User: The target is DNA polymerase subunit beta from Bacteroidales.

Target sequence: MKNRSEILDILRTYKPVAMRKYGITSLCLFGSTARGEQHDGSDVDVCYTGDAMSLLTLDSFQSELESLFGCNVDLVRMRPNMNEVLRQQITRDAIYA

Starting binder: QNEYMKYIKIAMQLIGIDEDEDYEYLEKSLKKYKSLDEILSKTKTKKNYEKVKKIFEEVEKLQ

Every structure and outcome here is a prediction, with no binding measurements behind it.

The first trial is K32→E in the binder's second helix. What happens?

Reply: Binder K32 only grazes target S54 and T57. The edit is expected to help, and this design becomes the incumbent. E32 has no steady contact with the target, while binder N48 gains a hydrogen bond to target Q62 and binder K28 loses its contact with target M53. Any benefit of reversing the charge therefore seems indirect.

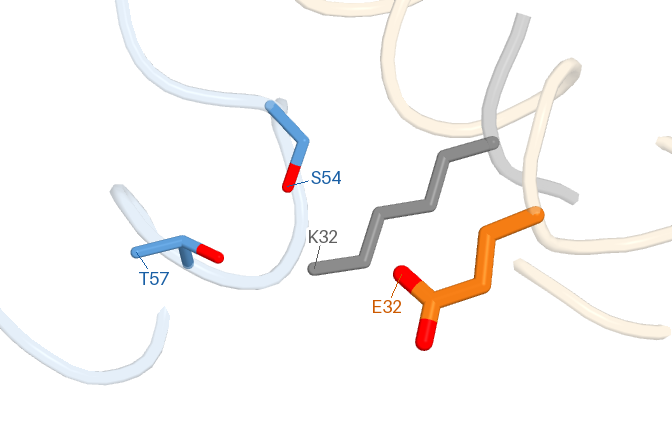
Binder K32→E is shown with target S54 and T57, with the old side chain gray, the new one orange and the target's residues blue. Only one of the repeated predictions is pictured each time, with dashes for its possible hydrogen bonds; the text follows the consensus of the predictions, so the two can differ.

User: With E32 in place, what does Y25→W do?

Reply: Binder Y25, in helix 2, lies against target A52, L55 and L58, and its backbone hydrogen-bonds to that of L55. With tryptophan, predicted binding is greatly reduced, so the incumbent stays. W25 retains only the packing against L55, and binder S29 loses its hydrogen bond to the backbone of target L56. The larger ring probably keeps the helix from seating closely.

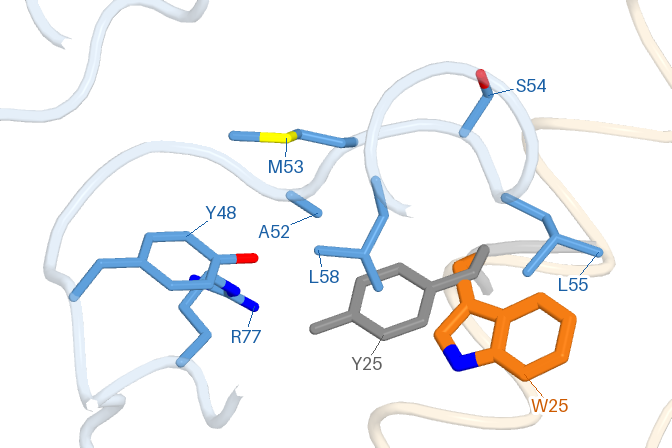
Binder Y25→W appears among target residues including A52, L55 and L58.

User: What about K28→M, one turn along that helix?

Reply: Binder K28 rests on target A52 and S54. The modelled interface deteriorates, and the edit is dropped. Methionine keeps both contacts and adds target M53, but binder N48 loses its hydrogen bond to target Q62. This spot may suit a charged, water-friendly tip better than a nonpolar one.

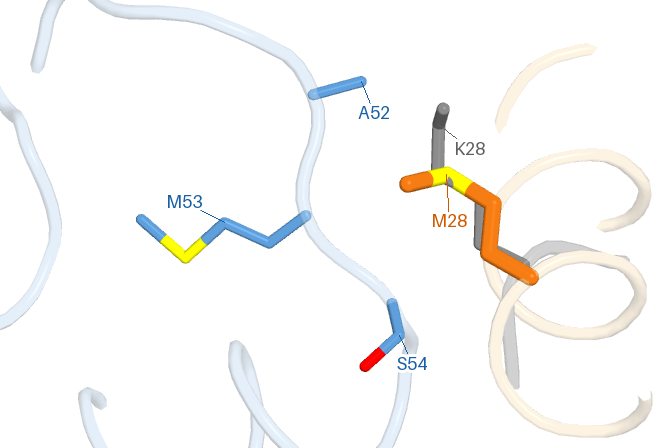
Binder K28→M is drawn beside target A52, M53 and S54.

User: How does Y25→T fare?

Reply: The binder's tyrosine touches target A52, L55 and L58 and makes the backbone bond to L55. Threonine is expected to hurt, so Y25 remains. T25 merely packs against L55. Binder E24 gains a salt bridge to target R77 and binder K28 reaches target M53, but binder S29 loses its bond to target L56 and binder K44 leaves target S63. Threonine branches next to the backbone and is poorly suited to helices, which may disturb the local hydrogen bonds.

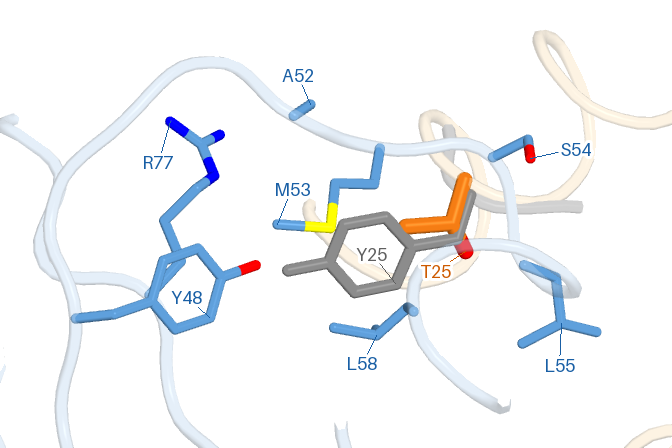
Target A52, L55 and L58 are among the residues around binder Y25→T.

User: And Y25→Q?

Reply: This replaces the same tyrosine, with its contacts to target A52, L55 and L58. Predicted binding is about unchanged, and the incumbent stands. Q25 packs against target A52 and M53 and hydrogen-bonds to target Y48 and the M53 backbone. Nearby, binder D20 and D22 take over from E21 at target R79, D22 pairs with target R77, and binder K28 leaves target S54. The new polar contacts plausibly offset those lost.

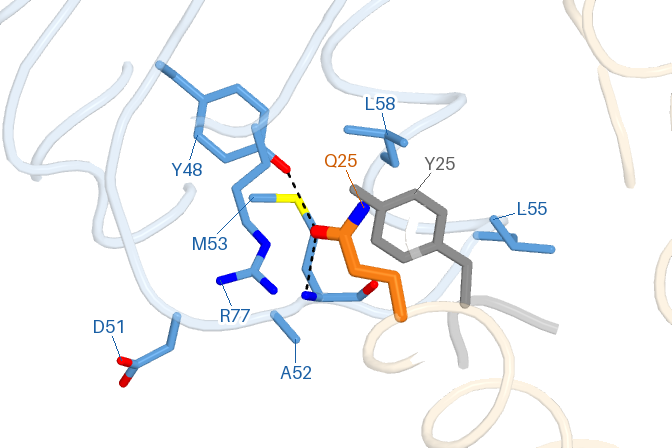
Binder Y25→Q is shown with target residues including Y48, A52, M53 and L55.

User: What comes of K44→E, in the loop between binder helices 3 and 4?

Reply: Binder K44 hydrogen-bonds through its backbone to target D59 and leans on target S63. The modelled interface deteriorates sharply, so lysine stays. E44 keeps both contacts and adds a hydrogen bond to S63, but brings a negative charge close to D59. Binder L26 picks up target L55, while binder N48 loses its bond to target Q62. Repulsion from D59 may contribute, though charge need not be all that matters here.

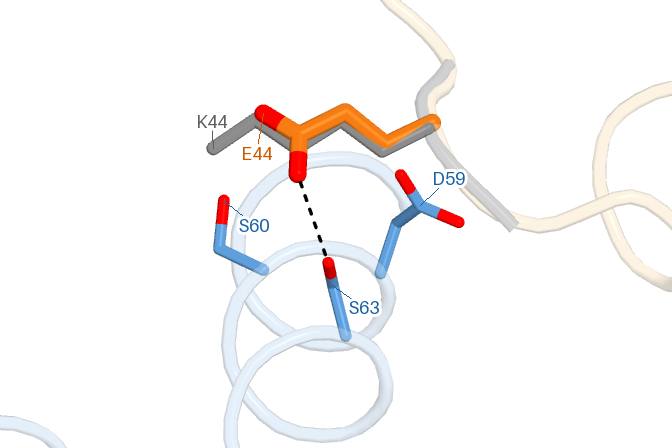
Binder K44→E appears with target D59, S60 and S63.

User: What does K44→R do there?

Reply: The starting point is again the lysine's backbone bond to target D59 and its contact with target S63. Arginine is expected to hurt badly and is not kept. This variant cannot be placed reliably on the target, so its contacts offer no explanation. Since arginine is also positive, charge alone seems insufficient, and lysine's slimmer tip may matter.

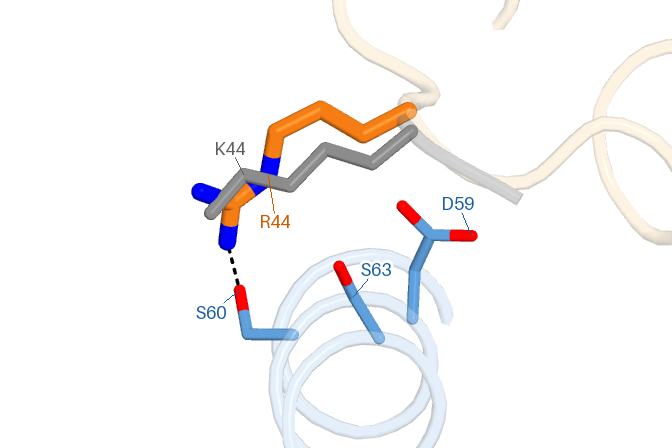
Target D59, S60 and S63 are drawn around binder K44→R.

User: How about D22→F, early in binder helix 2?

Reply: In the incumbent, binder D22 has no lasting contact with the target. Predicted binding is improved, and F22 joins E32 in the new incumbent. The phenylalanine packs against target L55, and binder K47 gains a salt bridge to target D43. Covering more of that leucine with a nonpolar ring is a likely source of the gain.

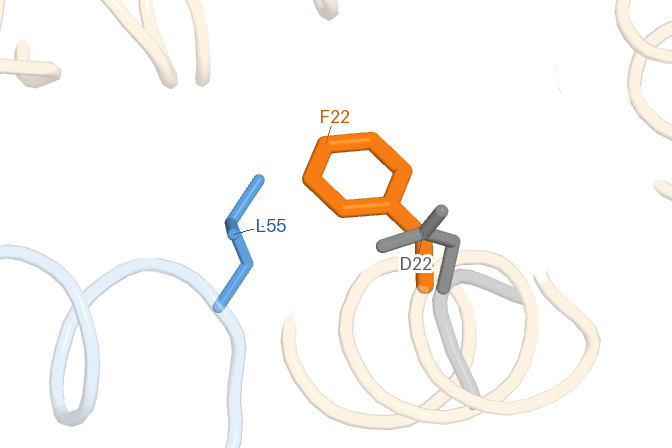
Binder D22→F is shown next to target L55.

User: On that design, what is the effect of K28→W?

Reply: Binder K28 still lies against target A52 and S54. Predicted binding is much reduced, and the incumbent holds. Like methionine, tryptophan keeps those contacts and adds target M53. Binder E21 gains contacts with target V76 and R77, and binder Y25 trades target A52 for a hydrogen bond to target Y48, while binder K44 loses target S63. The bulky ring may shift the binder, and neither hydrophobic replacement appears to make up for losing lysine.

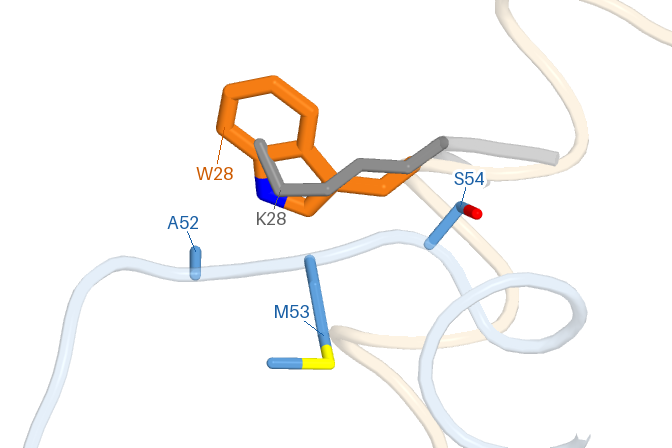
Binder K28→W appears beside target A52, M53 and S54.

User: What happens with Y25→A?

Reply: Binder Y25 covers target A52, L55 and L58, with its backbone bonded to L55. The modelled interface improves, so A25 is carried forward with F22 and E32. Alanine keeps both the backbone bond and the packing at L55, giving up the other contacts. A small, helix-favoring residue probably lets the helix sit snugly, where tryptophan or threonine may not. F22 is now present, so the gain could depend on that neighbor.

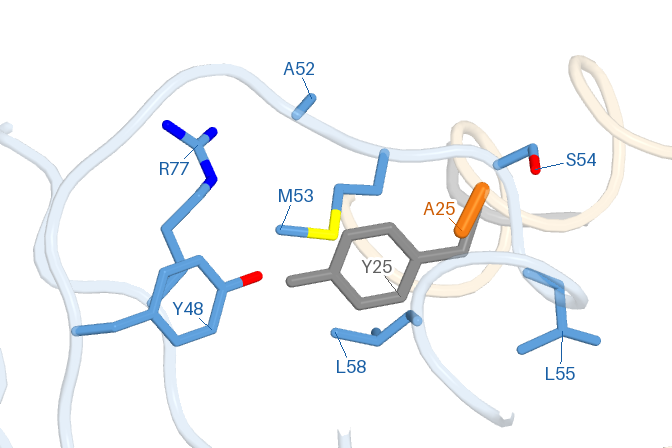
Binder Y25→A is drawn with target residues including A52, L55 and L58.

User: What does I39→V do in binder helix 3?

Reply: Binder I39 touches target L56. The edit leaves predicted binding essentially unchanged, and the incumbent keeps isoleucine. Valine reaches the same leucine, which suggests that the extra carbon adds little to this hydrophobic contact.

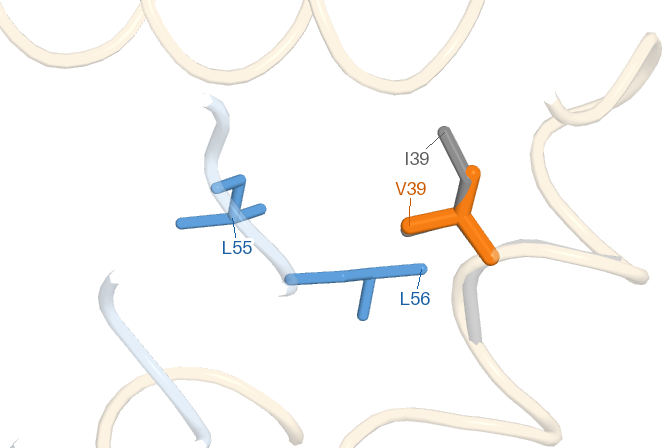
Target L55 and L56 are shown beside binder I39→V.

User: And D37→E, in the same helix?

Reply: Binder D37 makes no stable contact with the target. The modelled interface is about as good as before, so aspartate stays. E37 makes none either, and a longer side chain of the same charge presumably matters little away from the interface.

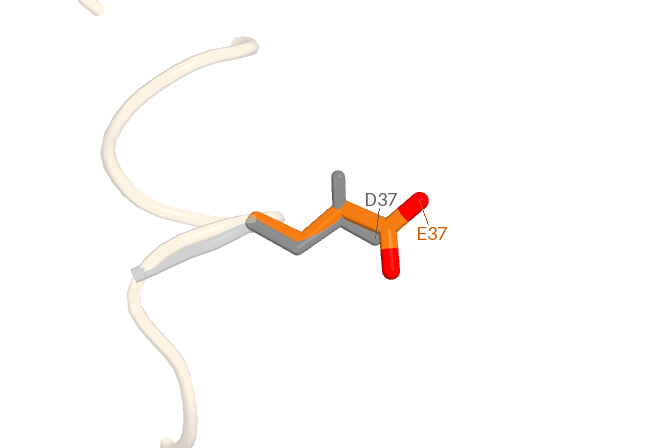
Binder D37→E is shown with no target residue near enough to draw.

User: How does T45→K turn out?

Reply: Binder T45, in the loop after helix 3, hydrogen-bonds to target D59 through both backbone and side chain, and nestles against target D59, Q62 and S63. Lysine is expected to hurt a great deal, and the incumbent is retained. K45 instead hydrogen-bonds to Q62 and forms a salt bridge with target E66. Binder E24 gains target A52 and R77, while binder K47 loses its bridge to target D43. The new contacts apparently cannot replace threonine's short-range hold on D59.

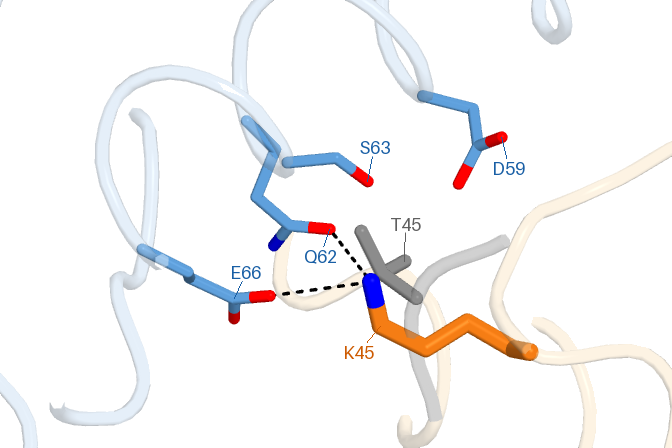
Binder T45→K appears with target D59, Q62, S63 and E66.

User: What about E21→A in binder helix 2?

Reply: Binder E21 lies against target R77 and R79 and forms salt bridges with both. Predicted binding is roughly unchanged, and the edit is not adopted. Alanine only brushes R79, but binder E24 forms a salt bridge with R77. That neighboring acid may compensate, and exposed salt bridges often contribute little because water competes for the charges.

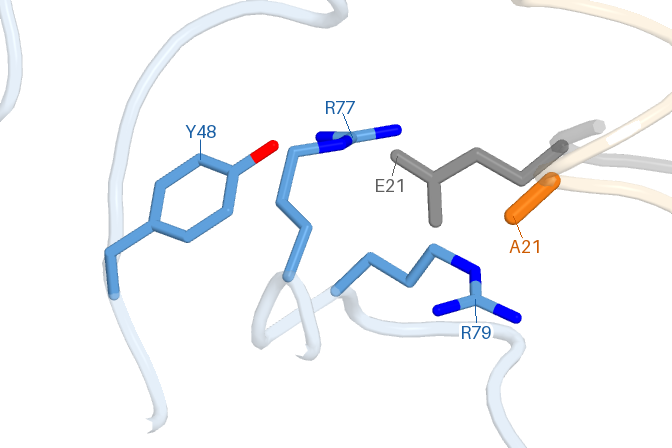
Binder E21→A is drawn near target Y48, R77 and R79.

User: What follows from T43→K?

Reply: Binder T43, in the loop after helix 3, has only glancing contact with target L56 and D59. Predicted binding is strongly reduced, so threonine stays. No dependable bound arrangement emerges, leaving the cause uncertain. Threonine may help shape the loop, or a long charged side chain may not fit there.

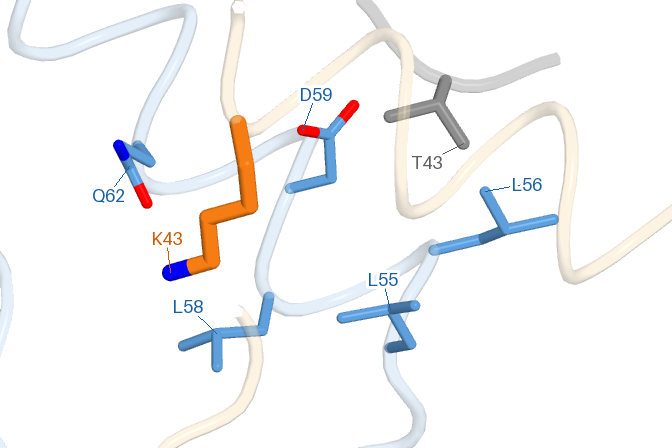
Binder T43→K, laid onto the earlier design's pose, is shown with target L55, L56, L58, D59 and Q62.

User: How does A25→Q compare with the incumbent?

Reply: Binder A25, in helix 2, packs against target L55 and shares a backbone hydrogen bond with it. The edit is expected to make little difference, and alanine remains. Glutamine keeps both interactions. It is flexible and comfortable in helices, which may explain why it is tolerated in both designs where it is tried.

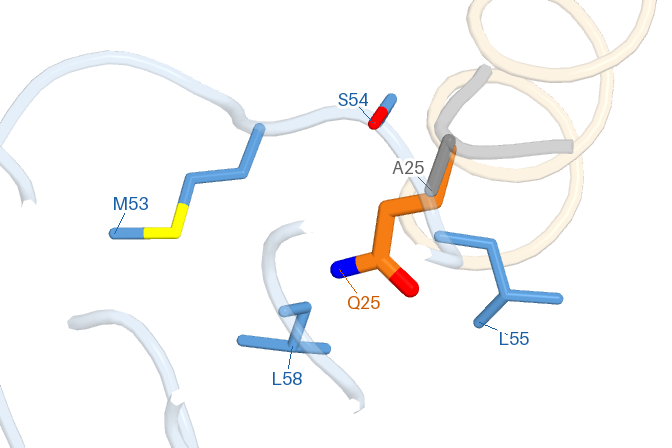
Binder A25→Q appears alongside target M53, S54, L55 and L58.

User: Which design is best overall?

Reply: It is the incumbent carrying K32→E, D22→F and Y25→A. Its predicted binding is greatly improved over the start, and its interface is modelled with confidence.

Final binder: QNEYMKYIKIAMQLIGIDEDEFYEALEKSLKEYKSLDEILSKTKTKKNYEKVKKIFEEVEKLQ

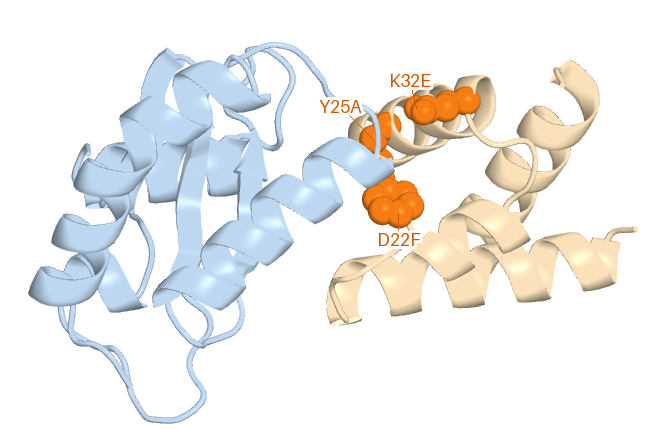
The whole final complex is shown with the target pale blue, the binder pale orange and the side chains that differ from the start as orange spheres.

User: What does this target want from a binder?

Reply: The predictions favor nonpolar cover for target L55 and L56. Binder F22 and A25 meet L55, while binder Y33, I39 and K42 meet L56, with valine serving about as well at 39. Binder helix 2 also hydrogen-bonds to the target backbone here through A25 and S29. At binder position 25, alanine or glutamine is favored, and bulky tryptophan or branched threonine is best avoided. At 28, lysine is preferred to methionine or tryptophan, even though they touch more of the target.

The predictions also favor a precise polar fit around target D59, Q62 and S63, supplied by binder K44, T45 and N48. Every edit tried at binder positions 43 to 45 is expected to hurt greatly, so the favored pattern is threonine, lysine, threonine. That means avoiding lysine at 43 or 45, and glutamate or even arginine at 44.

Complementary charges complete the modelled interface, with binder K47 facing target D43 and D74, and binder E21 facing target R77 and R79, although E21 appears dispensable. Overall, the predictions favor covering the leucines and preserving the hydrogen bonds to target D59 over adding salt bridges at their expense.